Sequence variants of a minibinder against stress response protein NhaX

The starting design was a 75-residue minibinder modelled with its third strand paired against a strand near the C-terminus of the target, stress response protein NhaX. All structures and effects on binding described here were computed rather than measured, and are at best plausible estimates.

Target sequence: MYKSILLAADGSENSMRAAEETLNFINENTEVTILNVIDPADAKNDVLHSGPAESTVHKRKEKLSKIIEVYEKNNIPYKVHYEQGTPNETVVSFANKGTFQLVVLGSRGLNSLQEMVMGSVSHKVAKRSEIPVMIVK

Starting binder sequence: MEIEIKKAKAVVIAKNSKGEGLVGIDYIDMPNAQVDLFLTPEQYELMAPKIMKAVEEWAKESGEDVKLKVINYND

In silico complex, binder last:
């Protein structure tokens, strides 16, 4: 059983399946850090269409609500962390700076272009991670 | 650095020509998940024997037919 894990999540079905798979390696003494990466390009577009950066975080929190429910229903301690940056650099940097024992990524549930980007993030994270990486299809 | 070996059904431990390592694990009852760990040459030499021993112990403890492959390859 792990004590601390990092879940990289964007609120897609793929990240939801990834969250569910973490339950096989955790218990009530595990803290799950849910990392959501805010791409500067996406954040700029959100501000132009939606208003202040606070509105962007609120919308992303709503996307993560089903993932949060997974951990709440199972009495798993969790926290949500938002970081600005390119997805793969940010996930790797965050994972390697923290005290996590496992990084968890989803790799499916995106269109063709998004699959290439998400697959690229998983590949780069796995190769540069100092800790094990669980990839959930 | 720790990698979970319990419930493993297949473990691949691979080293390339530069001595860099990869450990890949598939788990019983988790057909959609895989755990990967990339190792520097120093980490491979330290960890590979420990991982092999842990796989053997898990196989004995569980009675499972755990598949272990140890591969050296050129890249």
């Amino acid at each position: 059983m792990y004590k601390s894990i990092l879940l990289a999540a964007d609120g897609s079905e793929n990240s939801m399946r990834a969250a569910e798979e973490t339950l096989n390696f955790i218990n009530e003494n595990t803290e799950v850090t849910i990392l959501n990466v805010i791409d500067p390009a996406d954040a700029k577009n959100d501000v132009l269409h939606s208003g202040p950066a606070e509105s962007t975080v609120h919308k992303r929190k709503e996307k993560l609500s089903k993932i949060i429910e997974v951990y709440e229903k199972n009495n798993i301690p969790y926290k949500v962390h938002y970081e600005q940056g390119t997805p793969n650099e940010t996930v790797v940097s965050f994972a390697n700076k923290g005290t996590f024992q496992l990084v968890v990524l989803g790799s499916r549930g995106l269109n063709s272009l998004q699959e290439m980007v998400m697959g690229s993030v998983s590949h780069k994270v796995a190769k540069r991670s100092e800790i094990p990486v669980m990839i959930v299809k | 650095m720790e990698i979970e070996i319990k419930k493993a059904k297949a473990v691949v431990i691979a080293k390339n020509s530069k001595g860099e390592g990869l450990v890949g694990i598939d788990y019983i009852d988790m057909p959609n998940a895989q755990v990967d760990l990339f190792l520097t040459p120093e980490q491979y030499e330290l960890m590979a024997p420990k991982i092999m021993k842990a796989v053997e112990e898990w196989a004995k403890e569980s009675g499972e037919d755990v598949k272990l492959k140890v591969i050296n390859y050129n890249d």

Binder Asn32, Gln34 and Asp36 formed backbone hydrogen bonds with target Lys137, Ile135 and Val133, respectively. Binder Ala33 and Val35 rested on target Met134, Leu37 on target Ile131 and Pro132, and Phe38 on target Ala126 and Lys127. Each variant was made from the best design at that point, termed the parent sequence, and all changes were in the binder.

(1) For Phe38Arg, the prediction was that binding deteriorated. The phenyl ring had lain against target Ala126 and Lys127, whereas the arginine variant could not be placed reliably. The starting interface may have been too marginal to give up that packing. The parent sequence was retained.

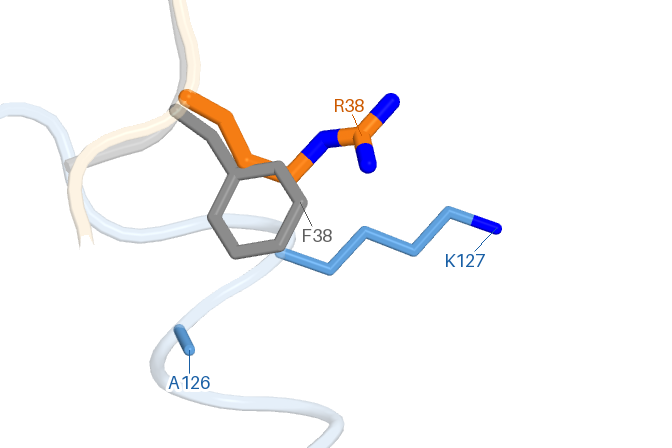
Phe38Arg, with the old side chain in gray, the new one in orange and target Ala126 and Lys127 in blue. Each close-up shows one of several predicted models, with close polar atoms joined by dashes; the text follows the consensus of the predictions, so the two can differ.

(2) Predicted affinity after Ala33Leu stood far below that of the parent sequence. The alanine methyl group had sat on target Met134, and leucine gave no dependable binding mode. A larger side chain probably lacked room beside the paired strands, and alanine was kept.

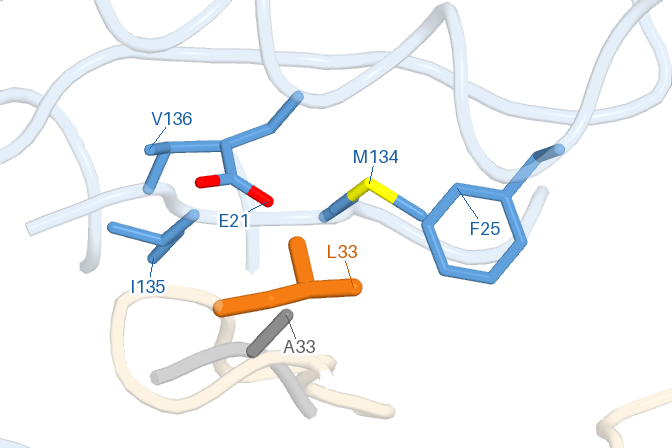
Ala33Leu with target Glu21, Phe25, Met134 and Val136.

(3) The next change was Asp36Phe. Relative to the parent sequence, modelled affinity was greatly raised. Aspartate had offered only backbone hydrogen bonding to target Val133. Phenylalanine preserved this and added packing against target Leu113, Met116 and Ile135. Replacing a carboxylate with a nonpolar ring presumably suited this hydrophobic patch between helix and strand. The variant became the parent sequence.

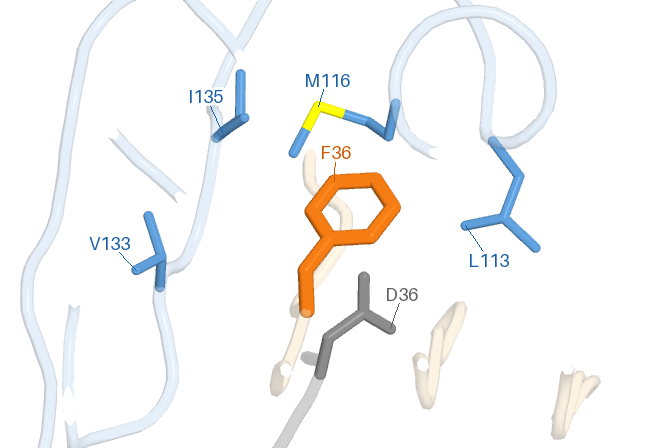
Asp36Phe with target Leu113, Met116, Val133 and Ile135.

(4) Met30Tyr was of interest because it impaired predicted binding. In the binder loop, methionine had contacted target Glu21, Asn24, Phe25 and Met134. Tyrosine kept only Asn24 and Phe25, and binder Ile3 left target Pro132. The rigid ring may have followed this surface less well than a flexible chain, and the change was dropped.

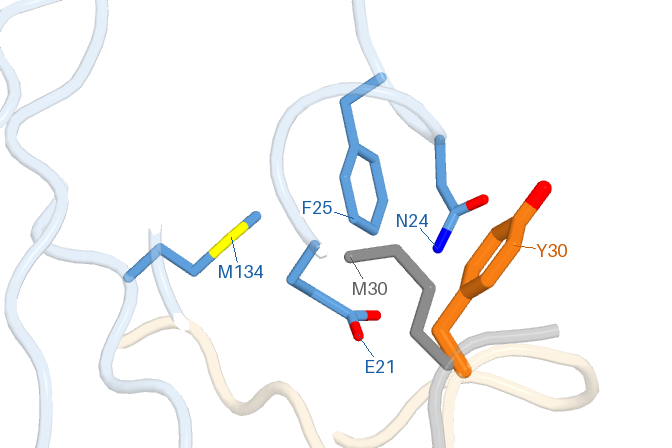
Met30Tyr with target Glu21, Asn24, Phe25 and Met134.

(5) For Ile3Phe/Asn32Ile, the computed result was a large deterioration in binding. Both changes lay in loops. Binder residue 3 still met target Pro132, while Ile32 kept the backbone bond to target Lys137 and added packing on target Glu21 and Val136. These contacts did not explain the loss, and neither change was isolated or carried forward.

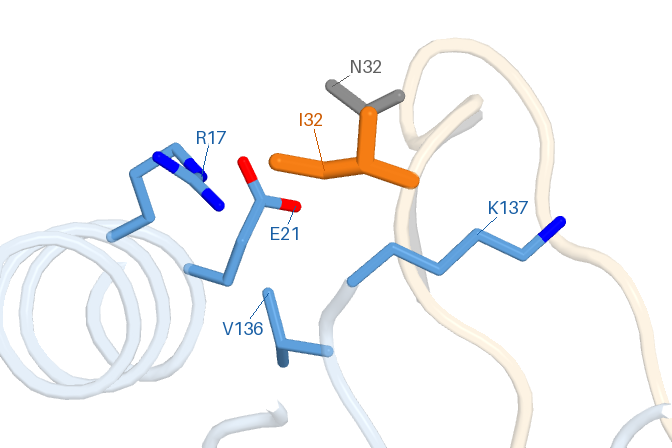
Asn32Ile with target Arg17, Glu21, Val136 and Lys137.

(6) Expected affinity after Ala33Trp/Phe38Asp fell far below that of the parent sequence, which was retained. Binder Ala33 had contacted target Glu21 and Met134, and Phe38 had contacted target Met116, Ala126 and Lys127, but the variant's placement was uncertain. Crowding at position 33 would agree with variant 2, although lost packing at position 38 could also have contributed.

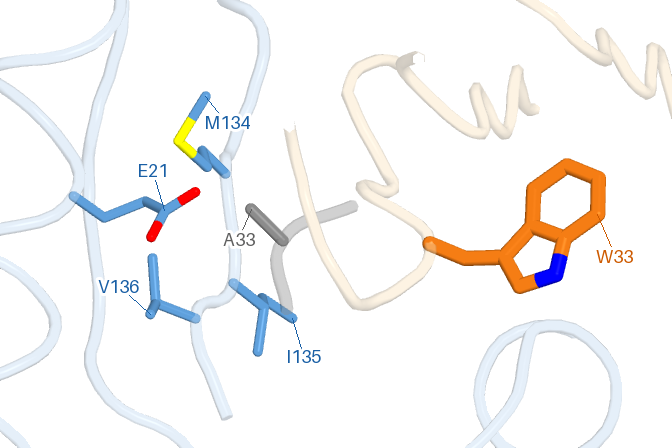
Ala33Trp laid onto the parent's pose, with target Glu21, Met134, Ile135 and Val136.

(7) With Phe36Leu, predicted affinity was neither appreciably raised nor lowered. Leucine kept the backbone bond to target Val133 and the contact with Ile135, exchanging target Leu113 and Met116 for Ala126. A branched hydrophobic residue thus appeared able to stand in for the ring. Phe36 remained in the parent sequence.

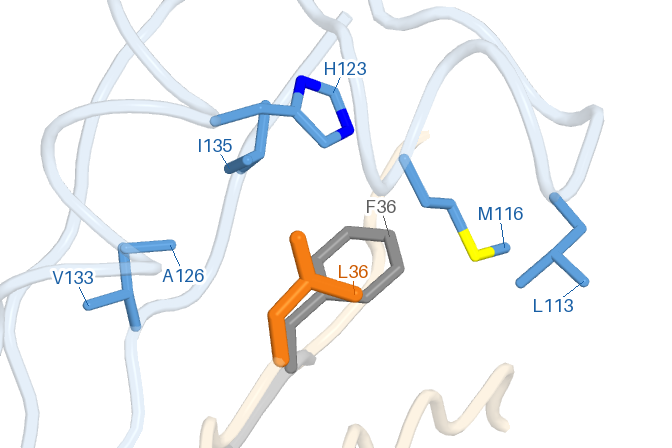
Phe36Leu with target Leu113, Met116, Ala126, Val133 and Ile135.

(8) Asn32Asp/Tyr73Phe merited attention because it weakened modelled binding. Binder residue 32 kept its backbone bond to target Lys137, and residue 73, on the fourth strand, made no persistent target contact in either form. Binder Ala33 lost target Glu21, although binder Glu4 and Tyr27 gained contacts. The new carboxylate may have been unwelcome near target Glu21, but the two effects were not separated. Both changes were dropped.

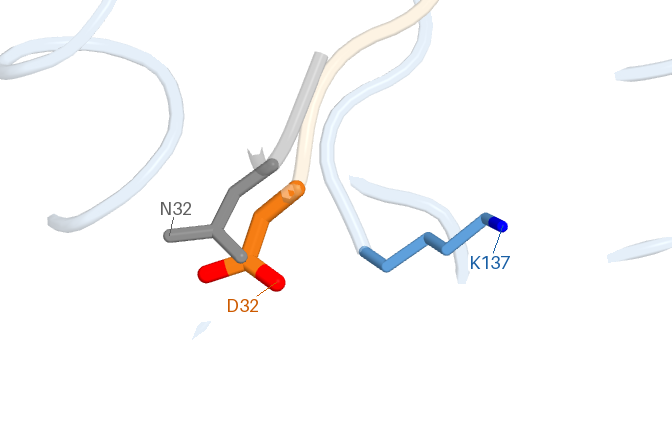
Asn32Asp with target Lys137.

(9) For Gln34Tyr, the prediction was that binding held steady. Tyrosine retained the backbone pairing with target Ile135, lay against target Leu110, Ser112, Leu113 and Met116, and hydrogen-bonded to the backbone of Asn111 and Leu113. Among other shifts, binder Met30 and Ala33 lost target Glu21, and Leu37 lost target Ile131. Gains and losses may have cancelled, and glutamine was kept.

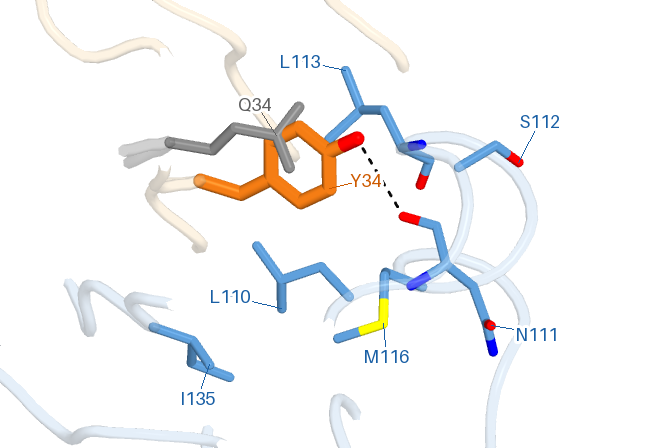
Gln34Tyr with target Leu110 to Leu113, Met116 and Ile135.

(10) Predicted affinity after Phe38Arg, now made alongside Phe36, stood above that of the parent sequence. Phenylalanine had contacted target Met116, Ala126 and Lys127, whereas arginine lay along Lys127 and Arg128, presumably using its aliphatic portion, since the charges were alike. Binder Leu22, Asp26 and Asn32 gained packing on target Lys127, Leu113 and Lys137, respectively, while Ile3 lost target Pro132. Only position 36 distinguished this sequence from variant 1, suggesting that its hydrophobic anchor allowed arginine to be useful. The change was carried forward.

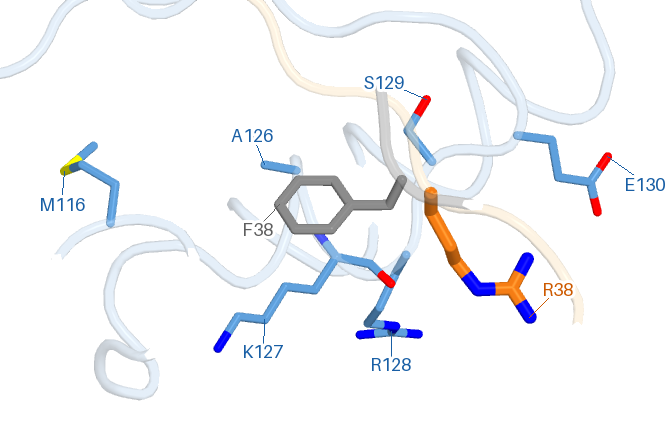
Phe38Arg with target Met116 and Ala126 to Glu130.

(11) Arg38Lys was examined next and left computed affinity essentially unaltered. Lysine met the same target residues, Lys127 and Arg128, so a long, flexible side chain seemed to matter more than the guanidinium group. Arginine was retained.

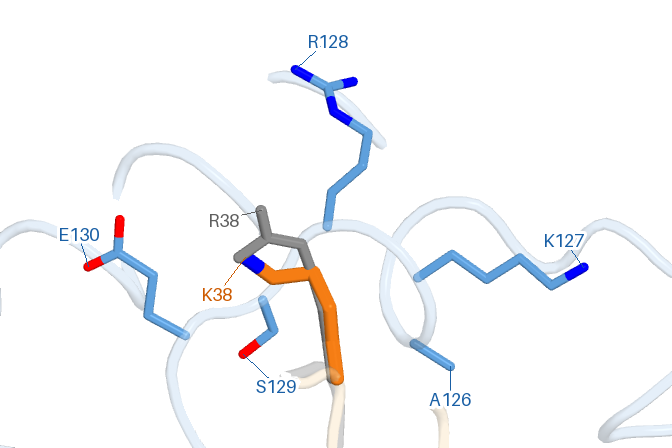
Arg38Lys with target Ala126 to Glu130.

(12) Asp26Tyr/Phe36Met was of note because it severely impaired predicted binding. On the second strand, aspartate had rested on target Leu113, whereas tyrosine only grazed Asn111. Binder Met36 kept its backbone bond and target Ala126 and Ile135, but lost target Leu113, Met116 and Val117. Binder Gln34 also disengaged from target Leu110 and Asn111. Because leucine had been tolerated with the same contacts as methionine, a wider loosening around target Leu113 seemed a likelier cause than those of position 36 alone. Neither change was kept.

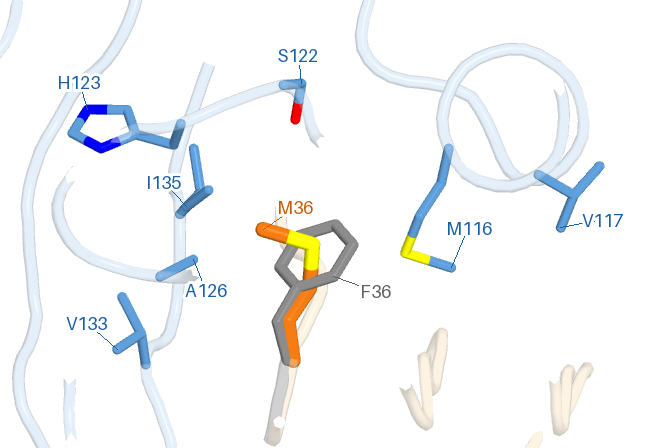
Phe36Met with target Met116, Val117, Ala126, Val133 and Ile135.

(13) For Val35Met/Leu37Tyr, the modelled outcome was improved binding. Methionine kept valine's contact with target Met134 and reached further to Leu102. Tyrosine stayed on target Pro132 but gave up Ile131. Binder Tyr73 gained target Lys127, while contacts with target Glu21, Phe25 and Val117 were lost elsewhere. Longer hydrophobic reach and a ring against proline were both plausible benefits, but neither was tested alone. The pair entered the parent sequence.

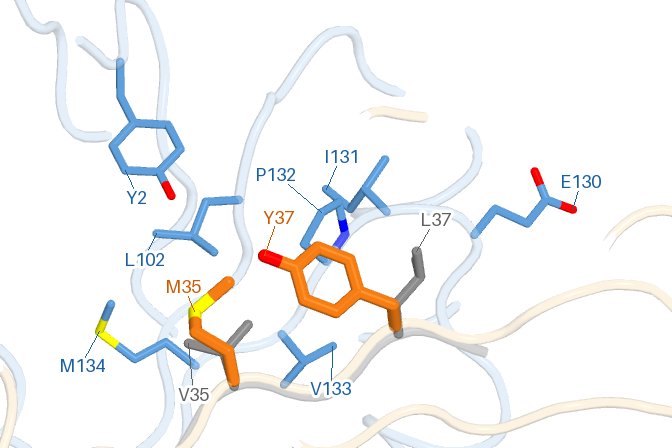
Val35Met/Leu37Tyr with target Leu102, Ile131, Pro132 and Met134.

(14) Predicted affinity after Glu64Leu stood level with that of the parent sequence. Neither residue at this loop position engaged the target consistently, which probably accounted for the result, although binder Asn74 gained a backbone hydrogen bond to target Lys127. The change was not adopted.

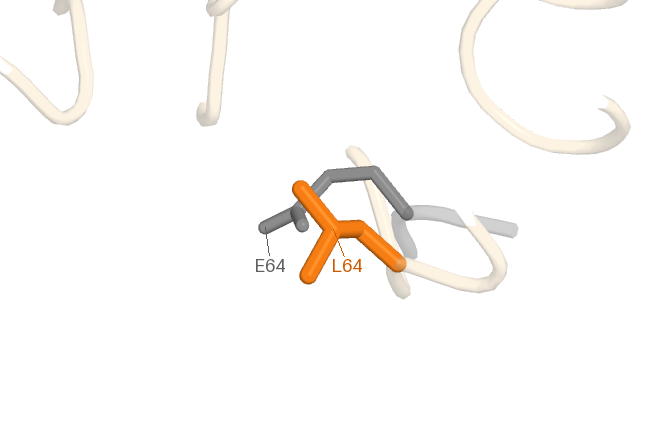
Glu64Leu, with no target residue near enough to be drawn.

(15) With Phe36Trp/Asn72Ile, expected affinity was neither clearly raised nor lowered. Tryptophan kept all of phenylalanine's contacts and added target Val117, which binder Val12 and Ala14 also reached as Leu22 withdrew. Binder residue 72 had no stable target contact before or after. The patch apparently accepted a larger ring without evident benefit, and the parent sequence was retained.

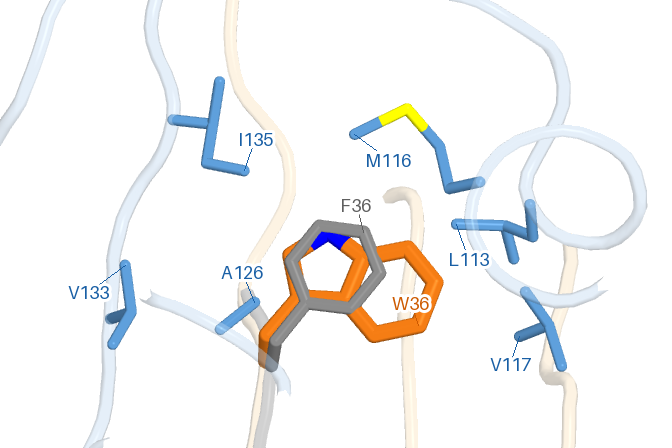
Phe36Trp with target Leu113, Met116, Val117, Ala126 and Ile135.

(16) Asp26Glu/Asn32Asp was informative in that it scarcely moved predicted binding. Glutamate maintained the contact with target Leu113. Binder Asp32 kept the backbone bond to target Lys137 but brought a like charge close to target Glu21. New packing of binder Met30 on target Glu21 and Phe25 may have offset any repulsion. Neither change was adopted.

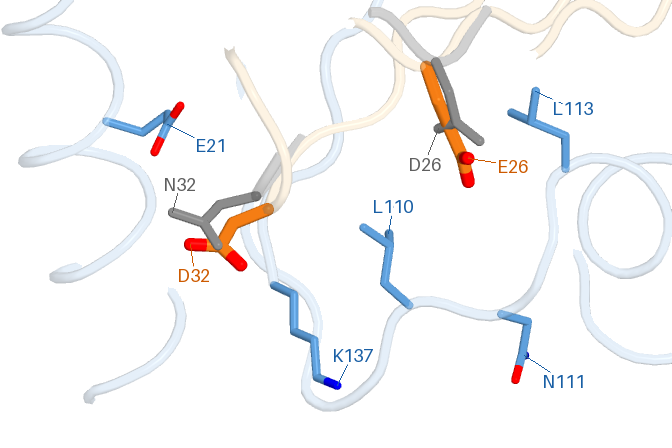
Asp26Glu/Asn32Asp with target Glu21, Leu113 and Lys137.

(17) For Met1Asn, computed binding held steady. The binder's first residue had merely brushed target Glu130 and now brushed Gln101 and Pro132, suggesting that it contributed little in either form. Methionine was kept.

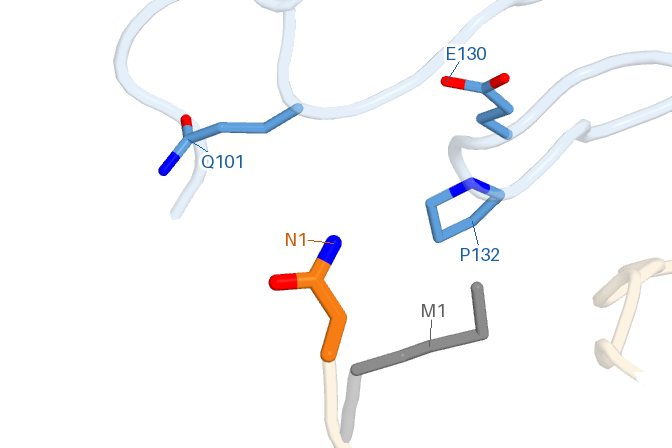
Met1Asn with target Gln101, Glu130 and Pro132.

(18) Modelled affinity after Ile25Trp/Ala33Tyr stood far below that of the parent sequence. Binder residue 25 remained in marginal contact with target Leu113. Tyrosine kept alanine's contacts with target Met134 and Val136, added packing on Glu21 and Phe25, and hydrogen-bonded to Glu21 and Asn24. However, binder Asp26 lost target Leu113, and Met30 lost target Met134. Bulk at position 33 may have displaced its neighbors despite the added bonds, though a role for Trp25 was not excluded. Both changes were dropped.

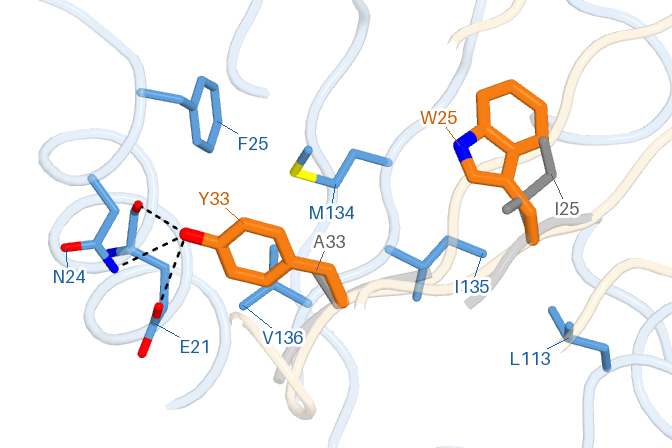
Ile25Trp/Ala33Tyr with target Glu21, Asn24, Phe25, Leu113 and Met134.

The best design overall was variant 13, which carried Val35Met/Asp36Phe/Leu37Tyr/Phe38Arg. It had a confidently modelled interface and was predicted to bind far better than the starting design.

Final binder sequence: MEIEIKKAKAVVIAKNSKGEGLVGIDYIDMPNAQMFYRLTPEQYELMAPKIMKAVEEWAKESGEDVKLKVINYND

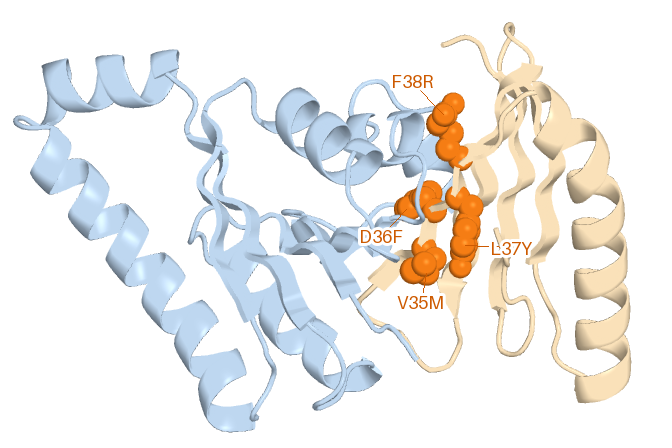
The final complex, with the target in pale blue, the binder in pale orange and side chains that differ from the start as orange spheres.

Overall, the predictions favored a binder strand whose positions 32, 34 and 36 paired through the backbone with target Lys137, Ile135 and Val133. The clearest gain came from a sizeable hydrophobic residue at position 36, facing target Ile135 and the adjacent helices. Phenylalanine served, and variants bearing leucine or tryptophan fared similarly. With Phe36 present, arginine or lysine suited position 38 beside target Lys127 and Arg128. On the strand's other face, Met35 and Tyr37 were favored together, against target Leu102, Met134 and Pro132. The binder's neighboring strands completed the interface over target Leu113, Val117 and Met118.

The predictions also favored alanine at position 33, since every variant with a bulkier residue there fared far worse, and methionine over tyrosine at position 30. They argued against aspartate at position 36 and showed no benefit from the changes at peripheral positions 1 and 64. Added contacts alone did not reliably improve predicted binding, particularly when existing packing was lost in exchange.